The target was a peptidase C-terminal archaeal/bacterial domain-containing protein from Nostocales, possibly a single domain of it: MLNKTQKTKLFGVLAAISATCFLTPTPVRADNSQYIYEVGEQLAKAAIASGLGGYTLTHEPSIDLLTHGRSDYITVNLRAGTSYGIVGVCDRDCRDLDIALYDSRGNLIASDLQNDDIPTISINPTRSGTYRVRVDMASCNTSACYYGIGVFGQ

The starting design was a 68-residue minibinder: VKKKKKLKKLKKKFKALLKFYEQFKKIYRKNKGKNTKTKRGKKYLILLQAFEKMLPKLYKEIKKAEKA

This is the structural model for those sequences.
Amino acid sequence: MLNKTQKTKLFGVLAAISATCFLTPTPVRADNSQYIYEVGEQLAKAAIASGLGGYTLTHEPSIDLLTHGRSDYITVNLRAGTSYGIVGVCDRDCRDLDIALYDSRGNLIASDLQNDDIPTISINPTRSGTYRVRVDMASCNTSACYYGIGVFGQ
Amino acid sequence: VKKKKKLKKLKKKFKALLKFYEQFKKIYRKNKGKNTKTKRGKKYLILLQAFEKMLPKLYKEIKKAEKA
């Protein structure tokens, strides 16, 4: 059973949705908004499915468009002493997304090239500082697909 | 019996999702995410809508499971 605080937070969410959704078509119904929405949903679901439900969302989610067969790099600052889970997802037209993690000197320190469904990296950094997540749009049925990267810490 | 396990799993998912929702809002509130005309601000609104759809849907699933 949900506690009073959780019910109160949910009630506020429901009230906000009702007041906003019924008055106008949402101003963000453009083509890309649908895919960004989907990626956001998938990020949250994938994190929970990957055992990260007890973690804290520590970084702003990175969501962007990436051309089929190309790569992107996302800079993240990580702290030594924190356990991180990094999750990658992509939109419905994406067939294969790969992720890897590099330190500030360009050394590959982790990758998940084996799991086509939910690429996940688990890392306990030995040094605080700047890391880079490489995102590969390995297979996209359109010219480009949206991807999302979530960083969760514990 | 079997409903108890399903209900417990749904509640655990809801708690996790609600926690992520609050943390997501906190991350964006900290900076200048209130400018909805920027690319970042538009993404915030879209992602906010995603959470605000997922949470009530999951709550309804929990209520159905409690009734069954």
């Amino acid at each position: 059973m949900l506690n009073k605080t959780q019910k109160t937070k949910l009630f506020g969410v429901l009230a906000a949705i009702s007041a906003t959704c019924f008055l106008t078509p949402t101003p963000v119904r453009a083509d890309n908004s649908q895919y960004i929405y989907e990626v956001g949903e998938q990020l949250a679901k994938a994190a929970i499915a990957s055992g990260l439900g007890g973690y804290t969302l520590t970084h702003e989610p990175s969501i962007d468009l990436l051309t089929h067969g190309r790569s992107d790099y996302i800079t993240v600052n990580l702290r030594a002493g924190t356990s991180y889970g990094i999750v990658g997802v992509c939109d419905r037209d994406c067939r294969d997304l790969d992720i890897a993690l590099y330190d500030s000197r360009g050394n590959l320190i982790a990758s998940d090239l084996q799991n086509d469904d939910i690429p996940t990296i688990s890392i306990n950094p030995t040094r605080s500082g700047t890391y880079r997540v490489r995102v590969d749009m390995a297979s996209c049925n359109t010219s480009a697909c949206y991807y999302g990267i979530g960083v969760f810490g514990q | 019996v079997k409903k108890k396990k399903k209900l417990k799993k749904l509640k655990k998912k809801f708690k996790a999702l609600l926690k992520f929702y609050e943390q997501f809002k906190k991350i964006y509130r900290k900076n200048k995410g209130k400018n909805t005309k920027t690319k970042r601000g538009k993404k915030y609104l879209i992602l906010l809508q995603a959470f605000e759809k997922m949470l009530p849907k999951l709550y309804k699933e929990i209520k159905k499971a409690e009734k069954a």

The site comprised a target helix running from Ser33 to Ile48, the loop from Leu52 to Pro61, and strand residues including Ile63, Asp64 and Phe152. The binder's first helix lay along the loop, and its third met the target's helix and Ile63. Both the structures and the binding effects described here were computed and would need confirming by experiment.

Round 1 introduced I27M+K43R, and predicted affinity increased. In the binder's first helix, Met27 covered the same target residues as isoleucine had: Leu57, His59 and Glu60. In the third helix, Lys43 had hydrogen-bonded to the target's Ile63 backbone, whereas Arg43 packed against Ile36 and Ile63 and formed a salt bridge with Asp64. Arginine's long stem and charged tip plausibly suited this hydrophobic patch with an acidic edge, although the edits were not separated. This design became the parent sequence.

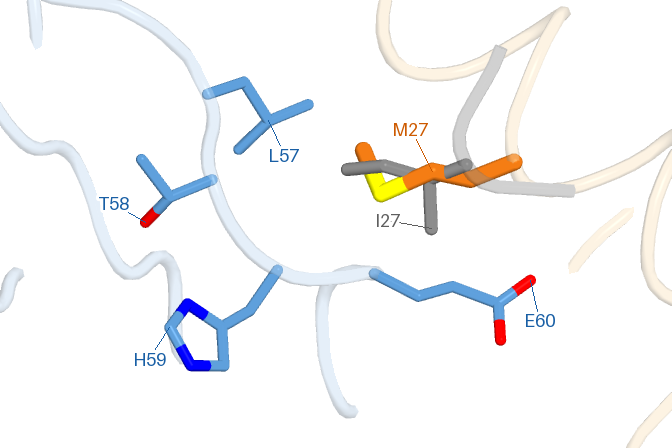
I27M beside target Leu57, Thr58, His59 and Glu60, with the old side chain gray, the new one orange and the target's residues blue. Each close-up shows one of several predicted models, with close polar atoms joined by dashes; a bond that most other predictions lack is treated as absent in the text.

In round 2, R40N+K60E ranked far lower than the parent sequence. Binder position 40, in the third helix, traded a salt bridge with target Glu60 for hydrogen bonds to the Pro61 and Ile63 backbone. Binder position 60 had no stable contact either way, but the bridge from binder Lys57 to target Glu41 disappeared. Removing positive charge opposite an acidic surface may have been costly, with neither edit singled out.

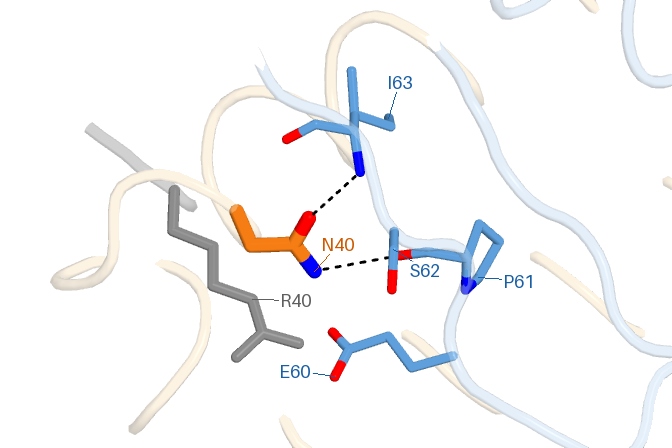
R40N near target Glu60, Pro61, Ser62 and Ile63.

E22D+L45A, in round 3, left predicted affinity about unchanged. Neither binder position held a lasting contact with the target before or after, which probably explained why shorter side chains were tolerated. The edits were not kept.

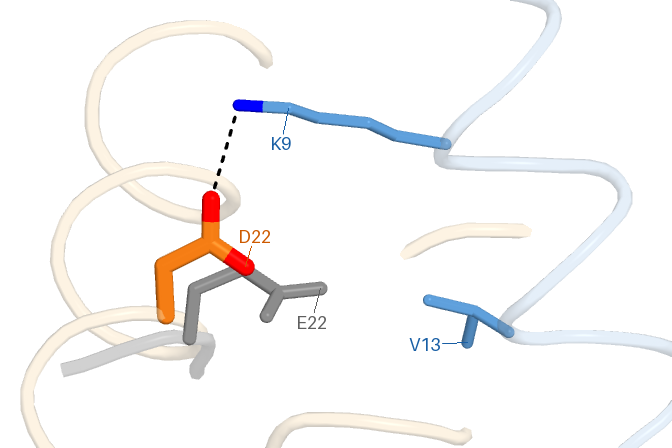
E22D with target Lys9 and Val13.

Round 4 tried F24M+L47Q, and predicted affinity decreased. Binder Phe24, in the first helix, had touched target Leu57, Glu60 and Pro61, while methionine reached only Pro61. In the third helix, Gln47 hydrogen-bonded to the target's Ile36 backbone but lost leucine's contact with Val39, and the binder shifted on the site. A polar amide between Ile36 and Ile63 was a plausible liability, though it was not tested alone.

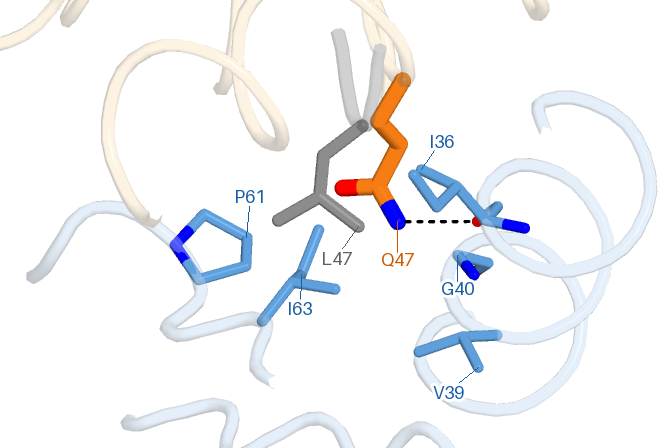
L47Q among target Ile36, Val39, Gly40, Pro61 and Ile63.

With R43K+Y59M in round 5, predicted affinity was much lower. Binder Lys43 retained the packing against target Ile36 and Ile63 and the bridge to Asp64, and even added a backbone hydrogen bond. Neither tyrosine nor methionine at binder position 59 engaged the target consistently. The contacts did not explain the drop.

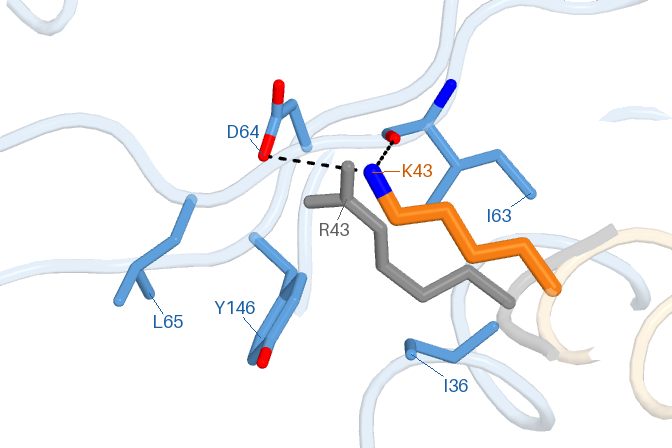
R43K with target Ile36, Ile63, Asp64, Leu65 and Tyr146.

Round 6 made F24G+Q49E, and the design ranked higher. Without its ring, binder position 24 only grazed target Leu57. Glu49, in the third helix, still lay against target Tyr37 but lacked glutamine's hydrogen bond to it. Meanwhile, binder Phe20 gained target Ala47, Met27 gained Thr58, and Asn35 hydrogen-bonded to Glu60. Removing bulk may have let the neighbors settle against the target, although Glu49 could also have contributed. Both edits passed into the new parent sequence.

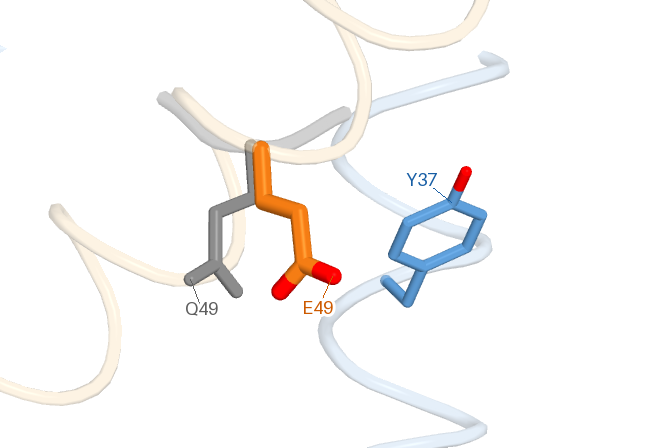
Q49E beside target Tyr37, with the old binder laid onto the new pose.

Predicted affinity decreased sharply with K13F+G24F in round 7. In the first helix, Phe13 added target Lys45 to the Ile48 contact that lysine had made, and the restored Phe24 packed against Leu57 and Pro61. However, binder Asn35 lost target Glu60, and binder Ala50 and Lys57 both lost Glu41. The added rings may have disturbed the fit elsewhere, consistent with a preference for little bulk at position 24 but no proof of it.

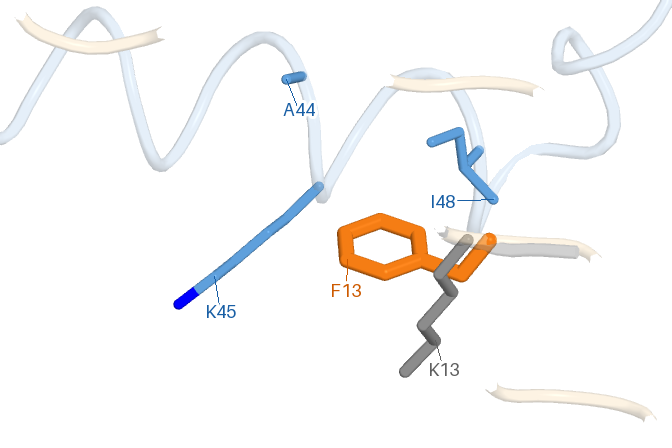
K13F near target Ala44, Lys45 and Ile48, with the old binder laid onto the new pose.

Round 8 brought F20L+Y44F, which ranked lower. Binder Phe20 had spanned target Ala47, Thr56 and Phe152, whereas leucine touched only Ala44, and neighboring binder Lys19 lost its hydrogen bond to the Tyr55 backbone. In the third helix, Phe44 kept tyrosine's packing on target Glu60 and Pro61. The likelier cause was that leucine could not fill the space of the aromatic ring.

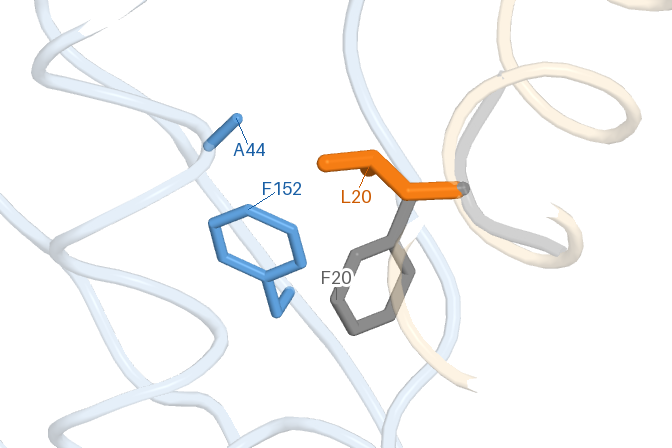
F20L with target Ala44 and Phe152, the old binder laid onto the new pose.

For K34R+Y44F, in round 9, predicted affinity was essentially level with the parent sequence. Arg34, in the binder's second helix, formed a salt bridge with target Glu60 where lysine had held no stable contact, but the links from binder Asn35 to Glu60 and Lys57 to Glu41 were lost. Phe44 again packed like tyrosine, which pointed further toward F20L as the previous round's problem. Neither edit was retained.

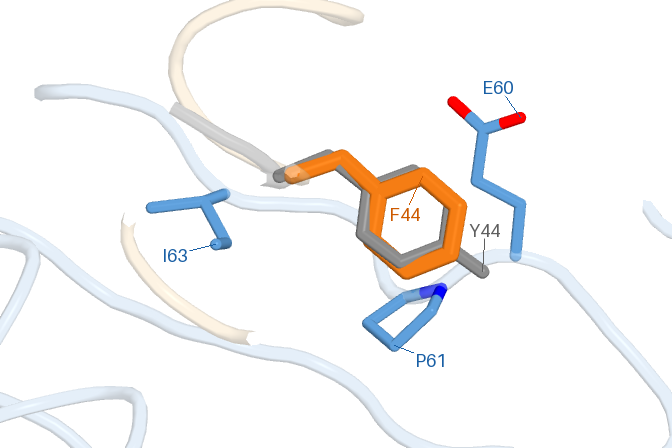
Y44F beside target Glu60, Pro61 and Ile63.

Round 10 tested L47I+K53E, with no real change in rank. Binder Ile47 kept target Gly40 and Ile63 and exchanged Pro61 for Ile36 and Val39, suggesting that either aliphatic shape could serve. Further along the third helix, Glu53 packed on target Tyr37 as lysine had and added a hydrogen bond. The parent sequence stayed as it was.

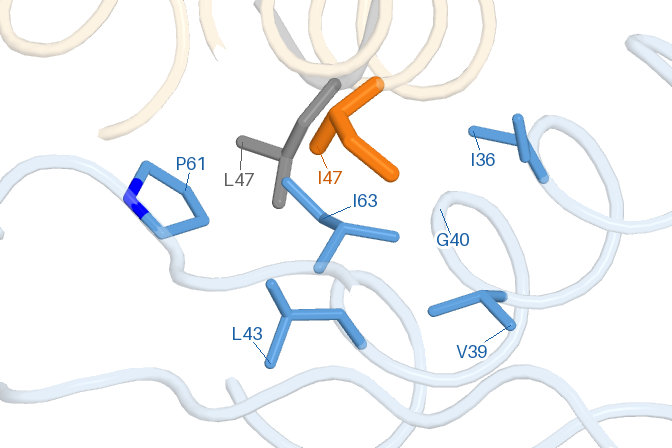
L47I among target Ile36, Val39, Gly40, Leu43, Pro61 and Ile63.

After A16K+R40N in round 11, predicted affinity held steady. Binder Ala16, in the first helix, had only brushed target Ile48 and Gly53; lysine packed against Ile48 and hydrogen-bonded to its backbone. Binder Asn40 again bonded to the target's Pro61 and Ile63 backbone. Arg40 had no bridge to lose in this parent sequence, so round 2's drop may have reflected either that earlier bridge or K60E. These edits were also left behind.

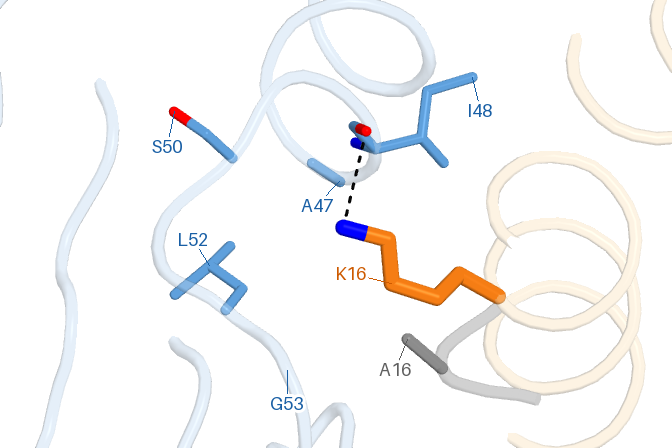
A16K near target Ala47, Ile48, Ser50, Leu52 and Gly53.

R43Q+A50V ranked far lower in round 12, and the complex could not be modelled with confidence. Binder Arg43 had engaged target Ile36, Ile63 and Asp64, while Ala50 had sat against Tyr37, Gly40 and Glu41. Glutamine could not supply the charge, and branched valine may have crowded the target helix, but without a reliable structure both explanations remained conjecture.

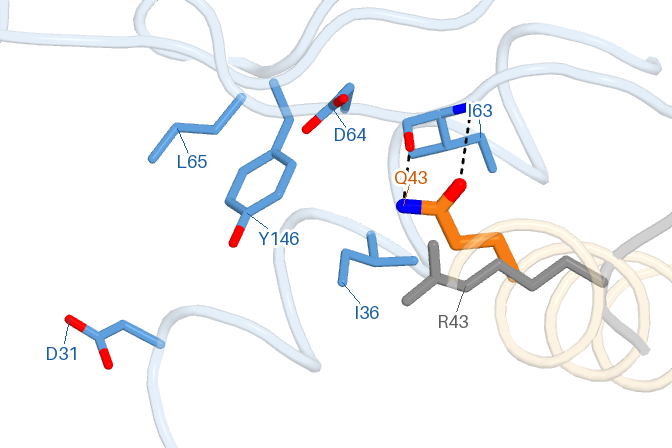
R43Q with target Asp31, Ile36, Ile63, Asp64, Leu65 and Tyr146.

In round 13, A16Q+Y44H lowered predicted affinity substantially. Binder Gln16 packed more fully than alanine against target Ile48 and Gly53. Binder His44 hydrogen-bonded to target Glu60 but gave up Pro61, and the contacts from binder Asn35 to Glu60 and Lys57 to Glu41 vanished. Since lysine at 16 and phenylalanine at 44 had appeared tolerable, the smaller, more polar ring leaving the proline was a reasonable suspect.

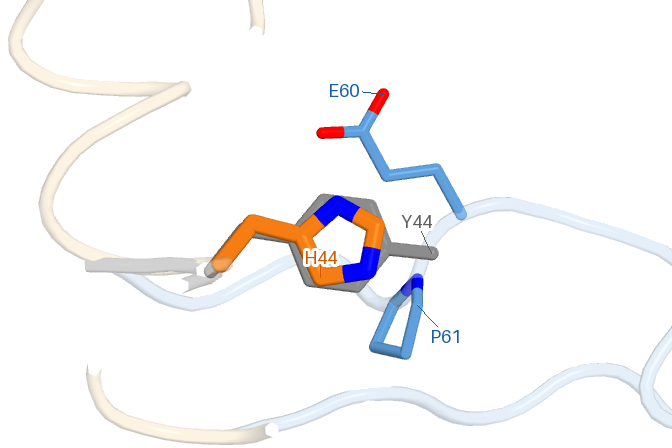
Y44H beside target Glu60 and Pro61, with the old binder laid onto the new pose.

Round 14 paired R40Y+R43E, and predicted affinity was lower. Binder Tyr40 merely skimmed target Asp64, where arginine had made no lasting contact. Binder Glu43 kept the packing on target Ile36 and Ile63 but lost both the backbone hydrogen bond and the Asp64 bridge. Placing one carboxylate near another was probably unfavorable.

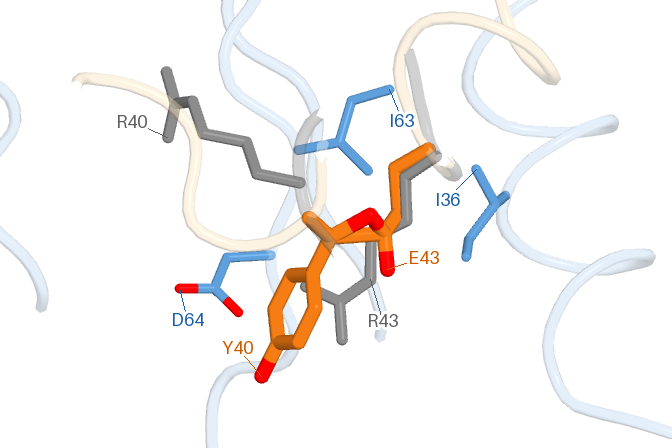
R40Y+R43E near target Ile36, Ile63 and Asp64, with the old binder laid onto the new pose.

The design carrying R40W+K57H ranked lower in round 15. Tryptophan at binder position 40 found no stable partner, like the arginine before it. In the third helix, His57, shorter and mostly neutral, lost lysine's salt bridge with target Glu41. That may have contributed, although round 9 had lost the same bridge without a net penalty.

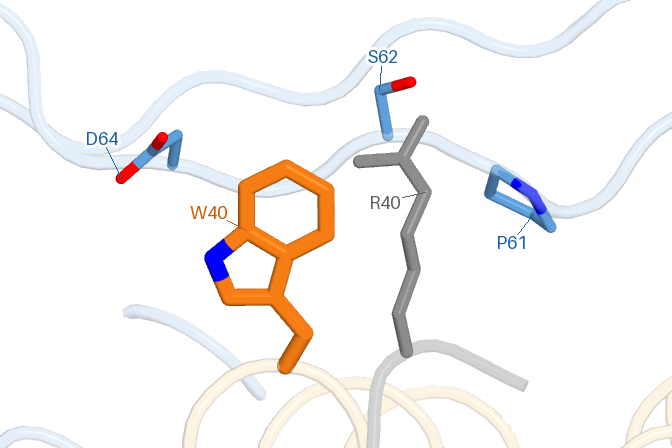
R40W near target Pro61, Ser62 and Asp64.

Round 16 combined M27I+Y44F, and predicted affinity was about the same. Binder Ile27 covered target Leu57 through Glu60 just as methionine had, and Phe44 stayed on Glu60 and Pro61, although the binder shifted and lost several polar contacts. The edits were not adopted. This tolerance of isoleucine suggested that K43R had supplied more of the gain in round 1.

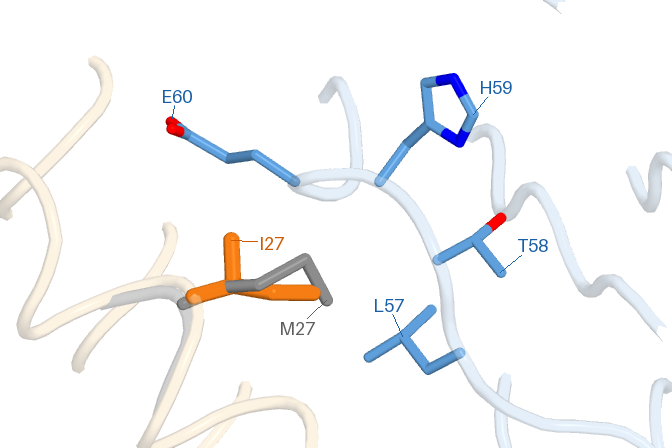
M27I beside target Leu57, Thr58, His59 and Glu60.

The best design was the one from round 6, carrying F24G+I27M+K43R+Q49E. It ranked far higher than the start and had a confidently predicted interface: VKKKKKLKKLKKKFKALLKFYEQGKKMYRKNKGKNTKTKRGKRYLILLEAFEKMLPKLYKEIKKAEKA

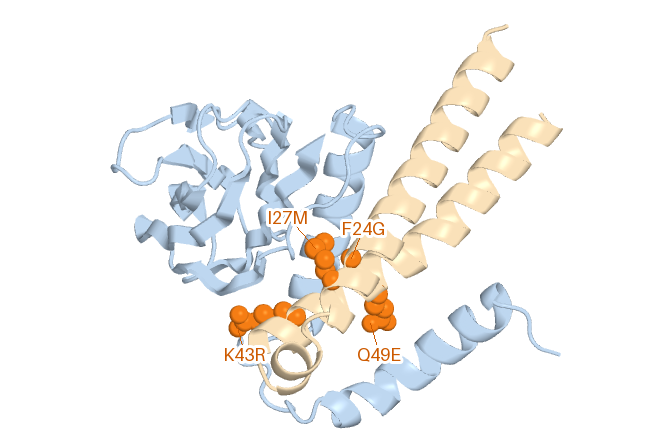
The whole final complex, with the target pale blue, the binder pale orange and the side chains that differ from the start as orange spheres.

Overall, the predictions favored arginine at binder position 43, lying across target Ile36 and Ile63 and pairing with Asp64. They also favored phenylalanine at 20 against Ala47, Thr56 and Phe152, tyrosine or phenylalanine at 44 over Pro61, leucine or isoleucine at 47 by Ile63, and methionine or isoleucine at 27 along the loop. The best design paired glycine at 24 with glutamate at 49, and kept a small alanine at 50 against the target helix and lysine at 57 opposite Glu41. Binder Lys19 and Gln23 held the loop's backbone, and Ile46, Phe51 and Met54 packed on the target helix, though none of these was varied.

Because edits came in pairs, the cautions were inferences. The predictions argued against replacing Arg43, shrinking Phe20, putting polar side chains at 44 or 47, and adding bulk at 24, 50 or both 13 and 24 together. Extra hydrogen bonds or salt bridges did not by themselves bring higher predicted affinity.